User: The target is a bacterial SHSP domain-containing protein.

Target sequence: MEKTKLVPPVDVYETGDKYILVLDMPGADKEKIEVTAENEKLTVKGTAAVVSEEWTPLSSEFALGDYFREFTIGHKIDQEKIDAKYDNGVLTVELGKSELAKPRKIEVKLN

Starting minibinder: GYRRRVYRQRQEPIQEVSPEKYEEVREELKRKAKEESPDLEAKVMRLRRGEKYYILPVIAELRVSYIARLQ

Predicted complex (target, then binder):
Amino acid sequence: MEKTKLVPPVDVYETGDKYILVLDMPGADKEKIEVTAENEKLTVKGTAAVVSEEWTPLSSEFALGDYFREFTIGHKIDQEKIDAKYDNGVLTVELGKSELAKPRKIEVKLN
Amino acid sequence: GYRRRVYRQRQEPIQEVSPEKYEEVREELKRKAKEESPDLEAKVMRLRRGEKYYILPVIAELRVSYIARLQ
Repeated sequence: MEKTKLVPPVDVYETGDKYILVLDMPGADKEKIEVTAENEKLTVKGTAAVVSEEWTPLSSEFALGDYFREFTIGHKIDQEKIDAKYDNGVLTVELGKSELAKPRKIEVKLN
Repeated sequence: GYRRRVYRQRQEPIQEVSPEKYEEVREELKRKAKEESPDLEAKVMRLRRGEKYYILPVIAELRVSYIARLQ
């Protein structure tokens, strides 16, 4: 069975210090999920687990395949503050904001 | 940011199901999802590995999500 390239659906949340991406990637092999940040791009890849372990699909009510999604990330993201976890078919990626993107209080001098 | 409708899917554990029980288990999974919420739908994949048969359930829900802009 030829595998389909799938674009995972995503929810995006923002807090004061980070962005949170929640991607639906059912059927992916958790050991073959790749999250990379390079050249202002965040790339998410996943490989279908059930096909790679000599499973034979007999029928399916949903699409199964390899996942690919790419995001443009700007200077507001600190690429050293990225964390990812996969559980129950859902990949959660946390993107820390750079210090340049956070509000700062300016101290007011008083006489 | 902005809000957008998104079709959410989560996977539940794969389980072994004999061929003669497949439709019974499939229908029960769908019934239980609707009992939890009318906005949920259970979808299944039937799989074989060796001489054993399995069902992989995915619970699908339509919901509104917030999308922040990433550049």

Advisor: All structures and outcomes here are computed predictions, and none has been confirmed by experiment.

User: Round 1 is Y53D, where the binder's tyrosine rests against target L58. What happens?

Advisor: The variant is predicted to bind much more weakly, and the starting design remains the baseline. No reliable pose emerges. A short, charged aspartate is probably a poor substitute for a ring covering a leucine.

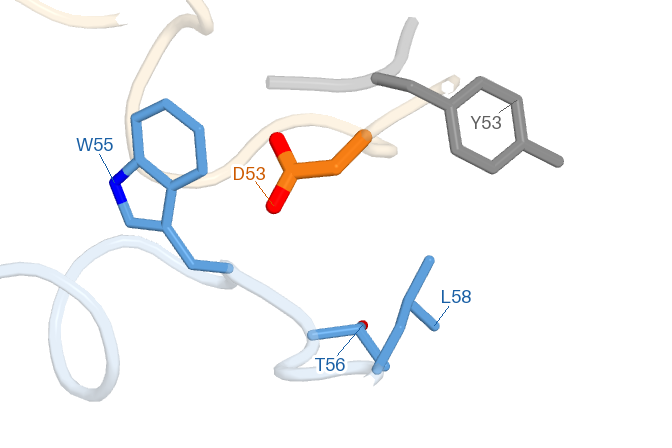
Y53D overlaid on the earlier pose, with the old side chain gray, the new one orange, and target W55, T56 and L58 blue. Only one of the repeated predictions is pictured each time, with dashes for its possible hydrogen bonds; the text goes by what most predictions agree on, which may be fewer bonds.

User: What about K43R/R46Y/A68I? Binder K43 touches target E61 and F62, binder R46 pairs its backbone with target L58 and S59, and binder A68 meets target V12.

Advisor: Predicted binding is about the same, so the baseline stays. Binder Y46 preserves the backbone pairing, while binder R43 keeps only target E61 and binder I68 has no stable partner.

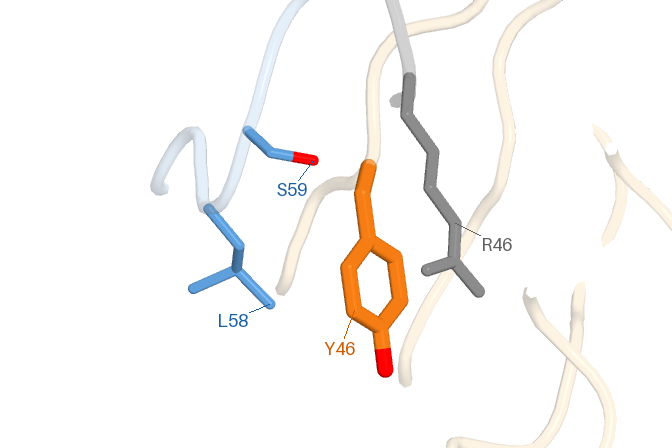
R46Y beside target L58 and S59.

User: Round 3 is R10E/L56G. The arginine grazes target N88, and the leucine lies against target F62.

Advisor: This pair is predicted to bind far more weakly and is dropped. The binder cannot be placed with confidence. Glycine may remove hydrophobic support and loosen the third strand, but the charge reversal could also contribute.

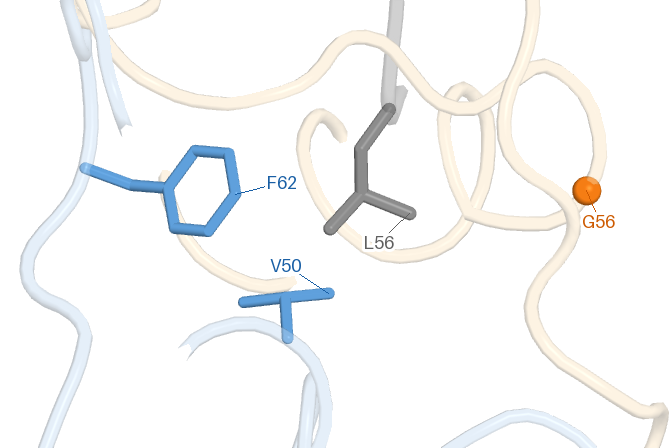
L56G overlaid on the earlier pose, with target V50 and F62.

User: And V6A/R26Y/Y54F? The valine has no regular partner, the helix arginine forms a salt bridge with target E61, and the tyrosine touches target W55.

Advisor: Modelled binding hardly changes, and the baseline stands. Binder Y26 hydrogen-bonds to target E61 and binder F54 still meets target W55, so similar contacts may be filling the same roles.

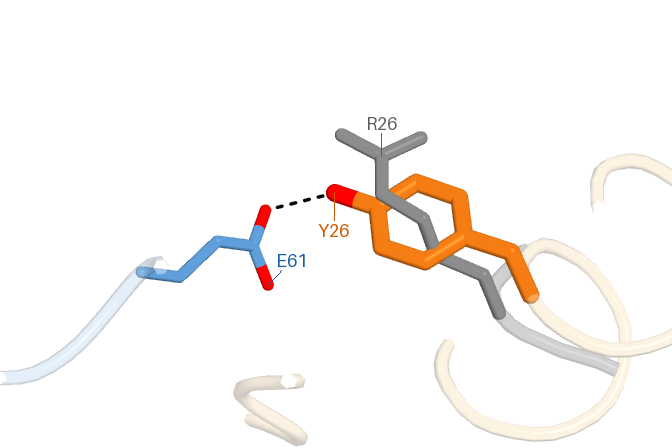
R26Y beside target E61.

User: Round 5 is Q9M/Q11E/M45L. In order, these residues touch target P26, hydrogen-bond to the backbone of target G27, and sit against target S60, F62 and L64.

Advisor: The design is predicted to bind more tightly and becomes the baseline. Those contacts persist, and binder M9 adds a hydrogen bond from its backbone to target D24. Binder E11 settles against target P26, N88 and G89, pairing backbones with N88, while binder L45 reaches target V50. The broader fit probably helps, though no single replacement can take the credit.

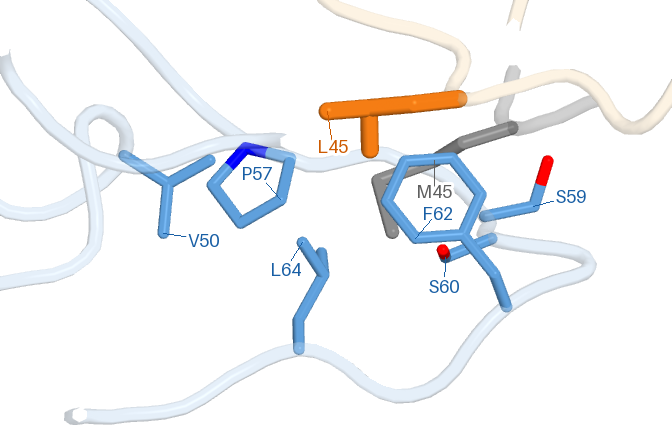
M45L among target V50, P57, S59, S60, F62 and L64.

User: What does Y22R do? This helix tyrosine only brushes target S59.

Advisor: With arginine, the binder is predicted to bind more tightly, so it carries forward. The new side chain merely skims target L58. Elsewhere, binder A68 gains a backbone hydrogen bond with target V12, and binder R46 stops packing against target L58. The local contacts do not explain the gain.

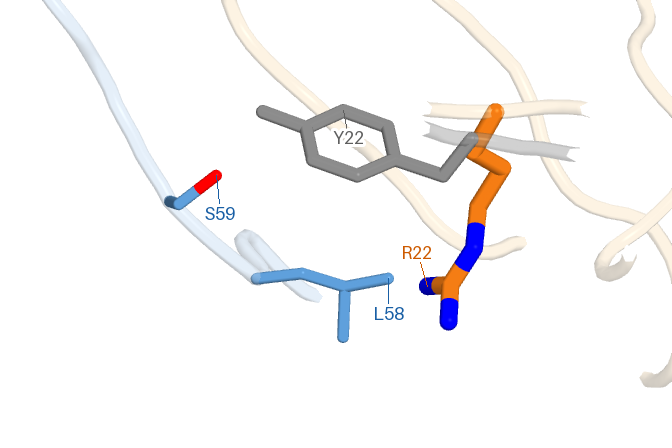
Y22R near target L58 and S59.

User: Round 7 is R48Y, in the second strand. The arginine pairs backbones with target T56 and leans on target T56 and L58.

Advisor: It is predicted to bind much more weakly, so the baseline is unchanged. There is no trustworthy pose to inspect, but a rigid ring may fit this strand edge less well than a flexible, positive side chain.

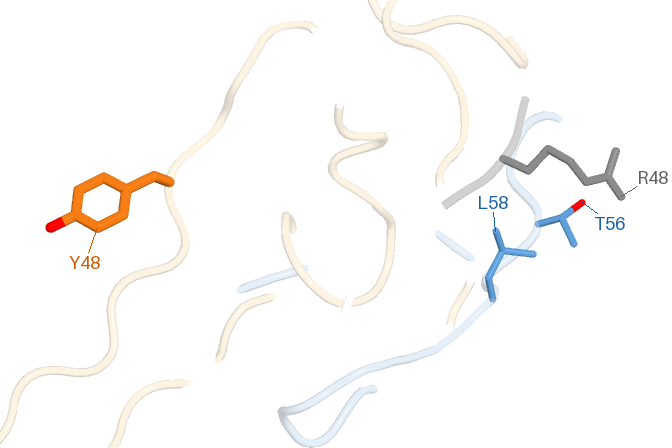
R48Y overlaid on the earlier pose, with target T56 and L58.

User: How about R49W? That arginine lies against target E54 and W55.

Advisor: This too is predicted to bind far more weakly and is set aside. Its placement is uncertain. Tryptophan may be too bulky, or the positive charge may matter near the target's glutamate.

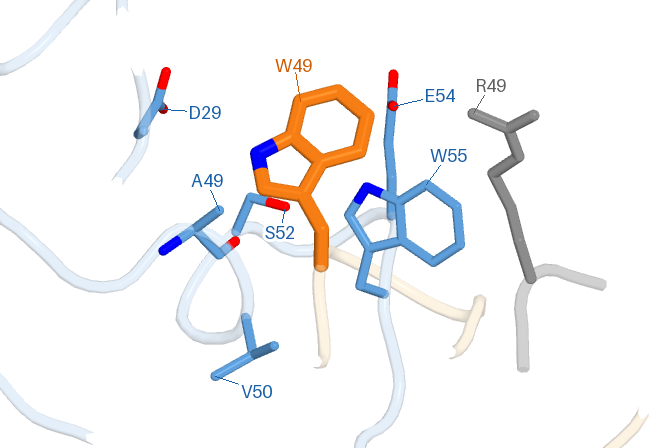
R49W overlaid on the earlier pose, with target D29, A49, V50, S52, E54 and W55.

User: Round 9 is M9I. The methionine touches target P26, and its backbone hydrogen-bonds to target D24.

Advisor: The isoleucine variant is predicted to bind more weakly, so methionine stays. Isoleucine touches target D24, P26, G89 and V90 but lacks the hydrogen bond, and binder R8 loses contacts with target V10, V22 and D24. Branching near the backbone may disturb the strand's fit.

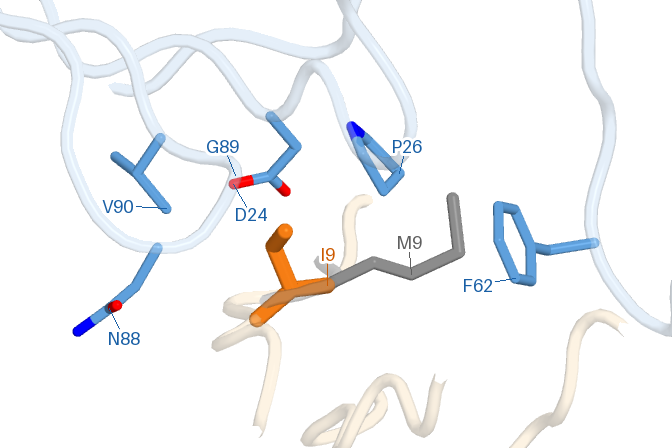
M9I among target D24, P26, F62, N88, G89 and V90.

User: And R8Q/I67V? The arginine forms salt bridges with target D11 and D24, hydrogen-bonds to target V22, and touches target P9 and V10. The loop isoleucine meets target V12.

Advisor: The pair is predicted to bind more weakly and is not kept. Glutamine has no lasting contact, and valine only grazes target V7 and P9. The pose shifts, with binder R5 taking over both aspartates while binder R63 and S65 release target D11. This suggests the acidic patch favors a positive partner, although neither replacement is isolated.

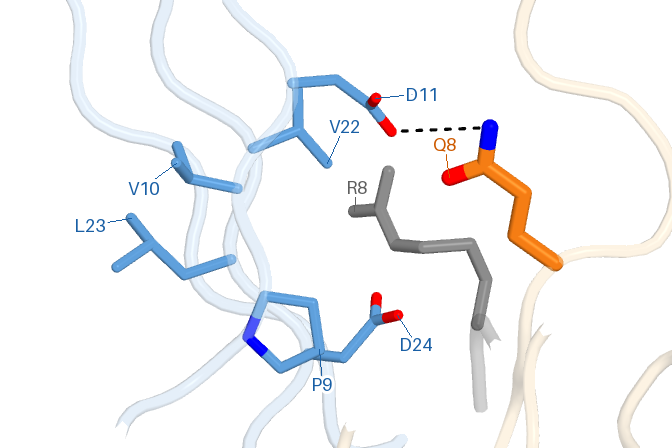
R8Q with target P9, V10, D11, V22, L23 and D24.

User: Round 11 is I67F/L70K, in the binder's tail. Both residues touch target V12, and the leucine also meets target Y19 and F71.

Advisor: This design is predicted to bind more weakly, leaving the baseline in place. Neither new residue holds a contact, and binder Y66 and A68 lose their backbone pairing with target V12. Extra bulk, charge on a hydrophobic patch, or both may dislodge the tail.

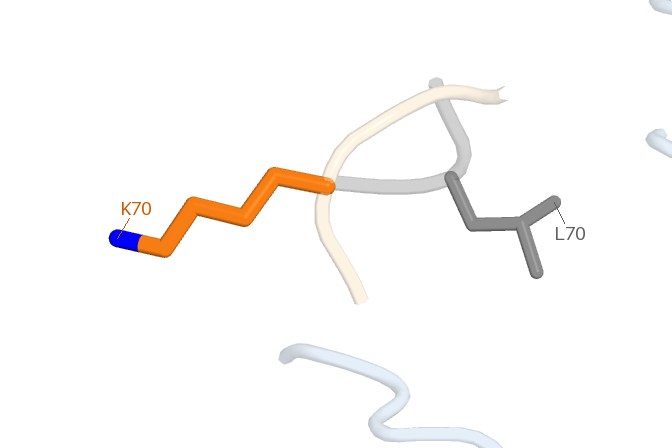
L70K with the old binder overlaid on the new pose and no target residue close enough to draw.

User: What about K43R/R48K? The lysine touches target E61 and F62, while the arginine contacts target T56 and L58.

Advisor: Together they give a new baseline, predicted to bind more tightly. Binder R43 keeps both partners, and binder K48 keeps the backbone bond to target T56 and the packing against target L58. Binder M9 now reaches target F62. Retaining charge while adjusting shape may help, but the credit is unclear, since K43R was tried earlier only in another combination.

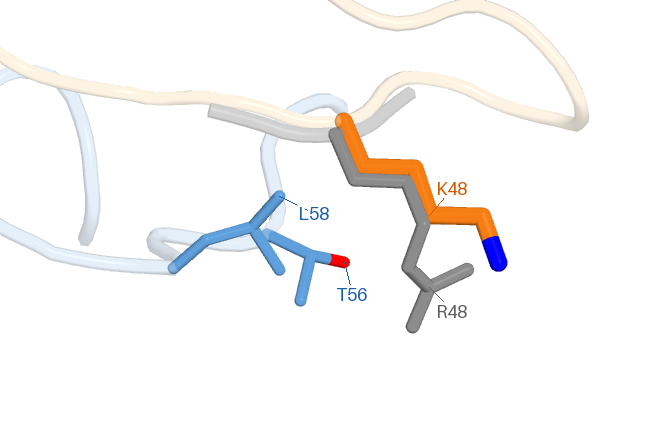
R48K beside target T56 and L58.

User: Round 13 is Y7L. This first-strand tyrosine only skims target P9 and D24.

Advisor: It is predicted to bind about as tightly, and the baseline stays. Leucine makes the same faint contacts, suggesting that tyrosine offers little that leucine cannot.

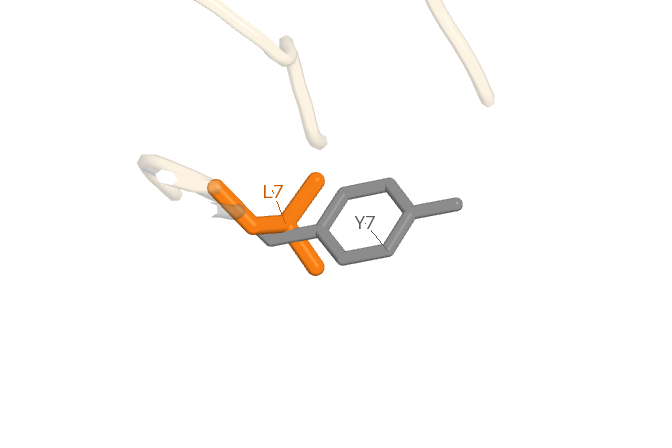
Y7L, with no target residue close enough to draw.

User: And Y7W/R22Y? The tyrosine brushes target P9 and D24, and the arginine brushes target L58.

Advisor: Predicted binding is essentially level, so the pair is not adopted. Binder W7 grazes the same partners, binder Y22 grazes target S59, and binder R46 again rests on target L58. The replacements could be neutral or could offset each other.

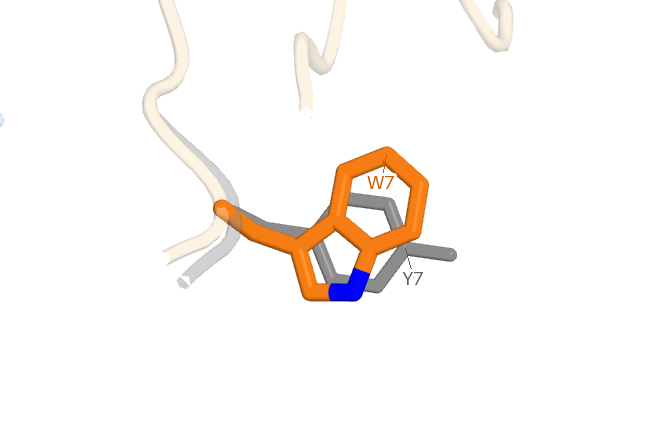
Y7W, with no target residue near enough to show.

User: Round 15 is R22Y alone, replacing the arginine that skims target L58.

Advisor: The binder is predicted to bind much more weakly, so arginine stays. Tyrosine again grazes target S59, while binder R8 loses target P9 and V10 and binder M9 loses target F62. The effect may be indirect, and it suggests Y7W was compensating in the previous round.

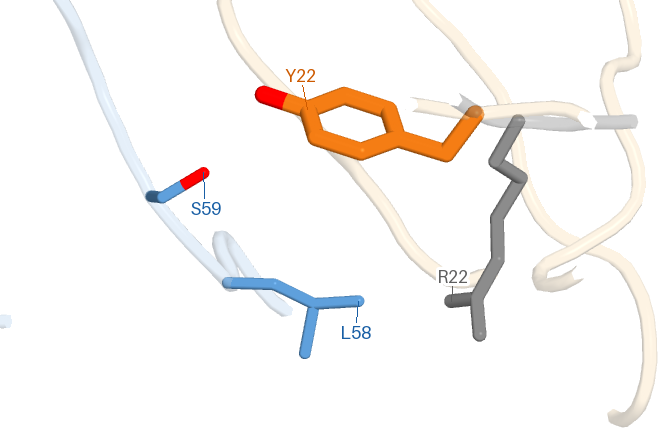
R22Y near target L58 and S59.

User: What about Y7W alone, where tyrosine lightly touches target P9 and D24?

Advisor: This variant is predicted to bind more tightly and becomes the baseline. Tryptophan still only brushes those residues, and binder V58 loses target P26. The result fits the suspected compensation, but the contacts do not explain it.

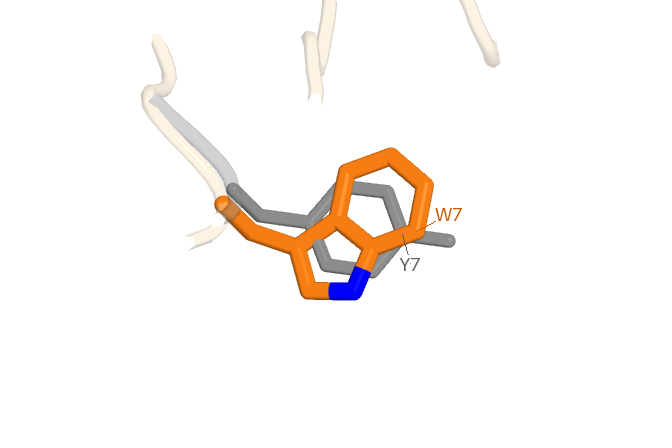
Y7W, with no target residue within drawing distance.

User: Which design is best overall?

Advisor: It carries Y7W/Q9M/Q11E/Y22R/K43R/M45L/R48K and is predicted to bind far more tightly than the start, with a confidently modelled interface.

Final sequence: GYRRRVWRMREEPIQEVSPEKREEVREELKRKAKEESPDLEARVLRLKRGEKYYILPVIAELRVSYIARLQ

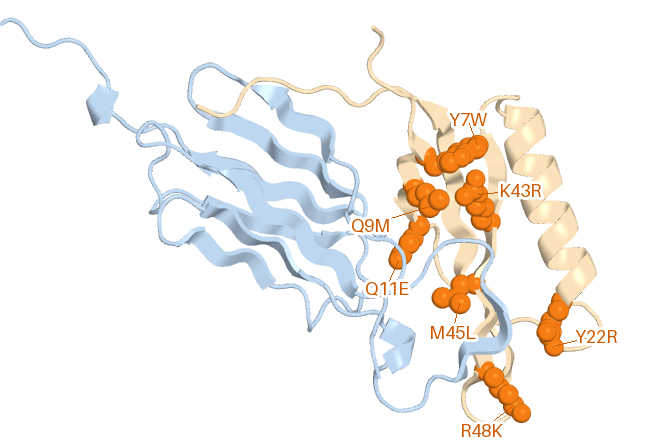
The final complex, with the target pale blue, the binder pale orange and side chains that differ from the start as orange spheres.

User: What does this target want from a binder?

Advisor: The predictions favor a strand whose positions 44, 46 and 48 pair backbones with the target between T56 and E61. Long, positive side chains suit binder positions 43, 48 and 49. Nonpolar or aromatic ones at binder 45, 47, 53, 54 and 58 cover target W55, P57, L58, F62 and L64.

Target D11, D24 and E61 favor positive partners, supplied by binder R8, R63, R26 and K30. Binder M9 and E11 fit around target P26, and a hydrophobic tail lies along target V12 and Y19. Binder W7 and R22 are also favored, despite little direct contact.

The predictions argue against aspartate at binder 53, tyrosine at 22 or 48, tryptophan at 49 and isoleucine at 9. They also disfavor R10E/L56G, R8Q/I67V and I67F/L70K, though that evidence applies only to the pairs.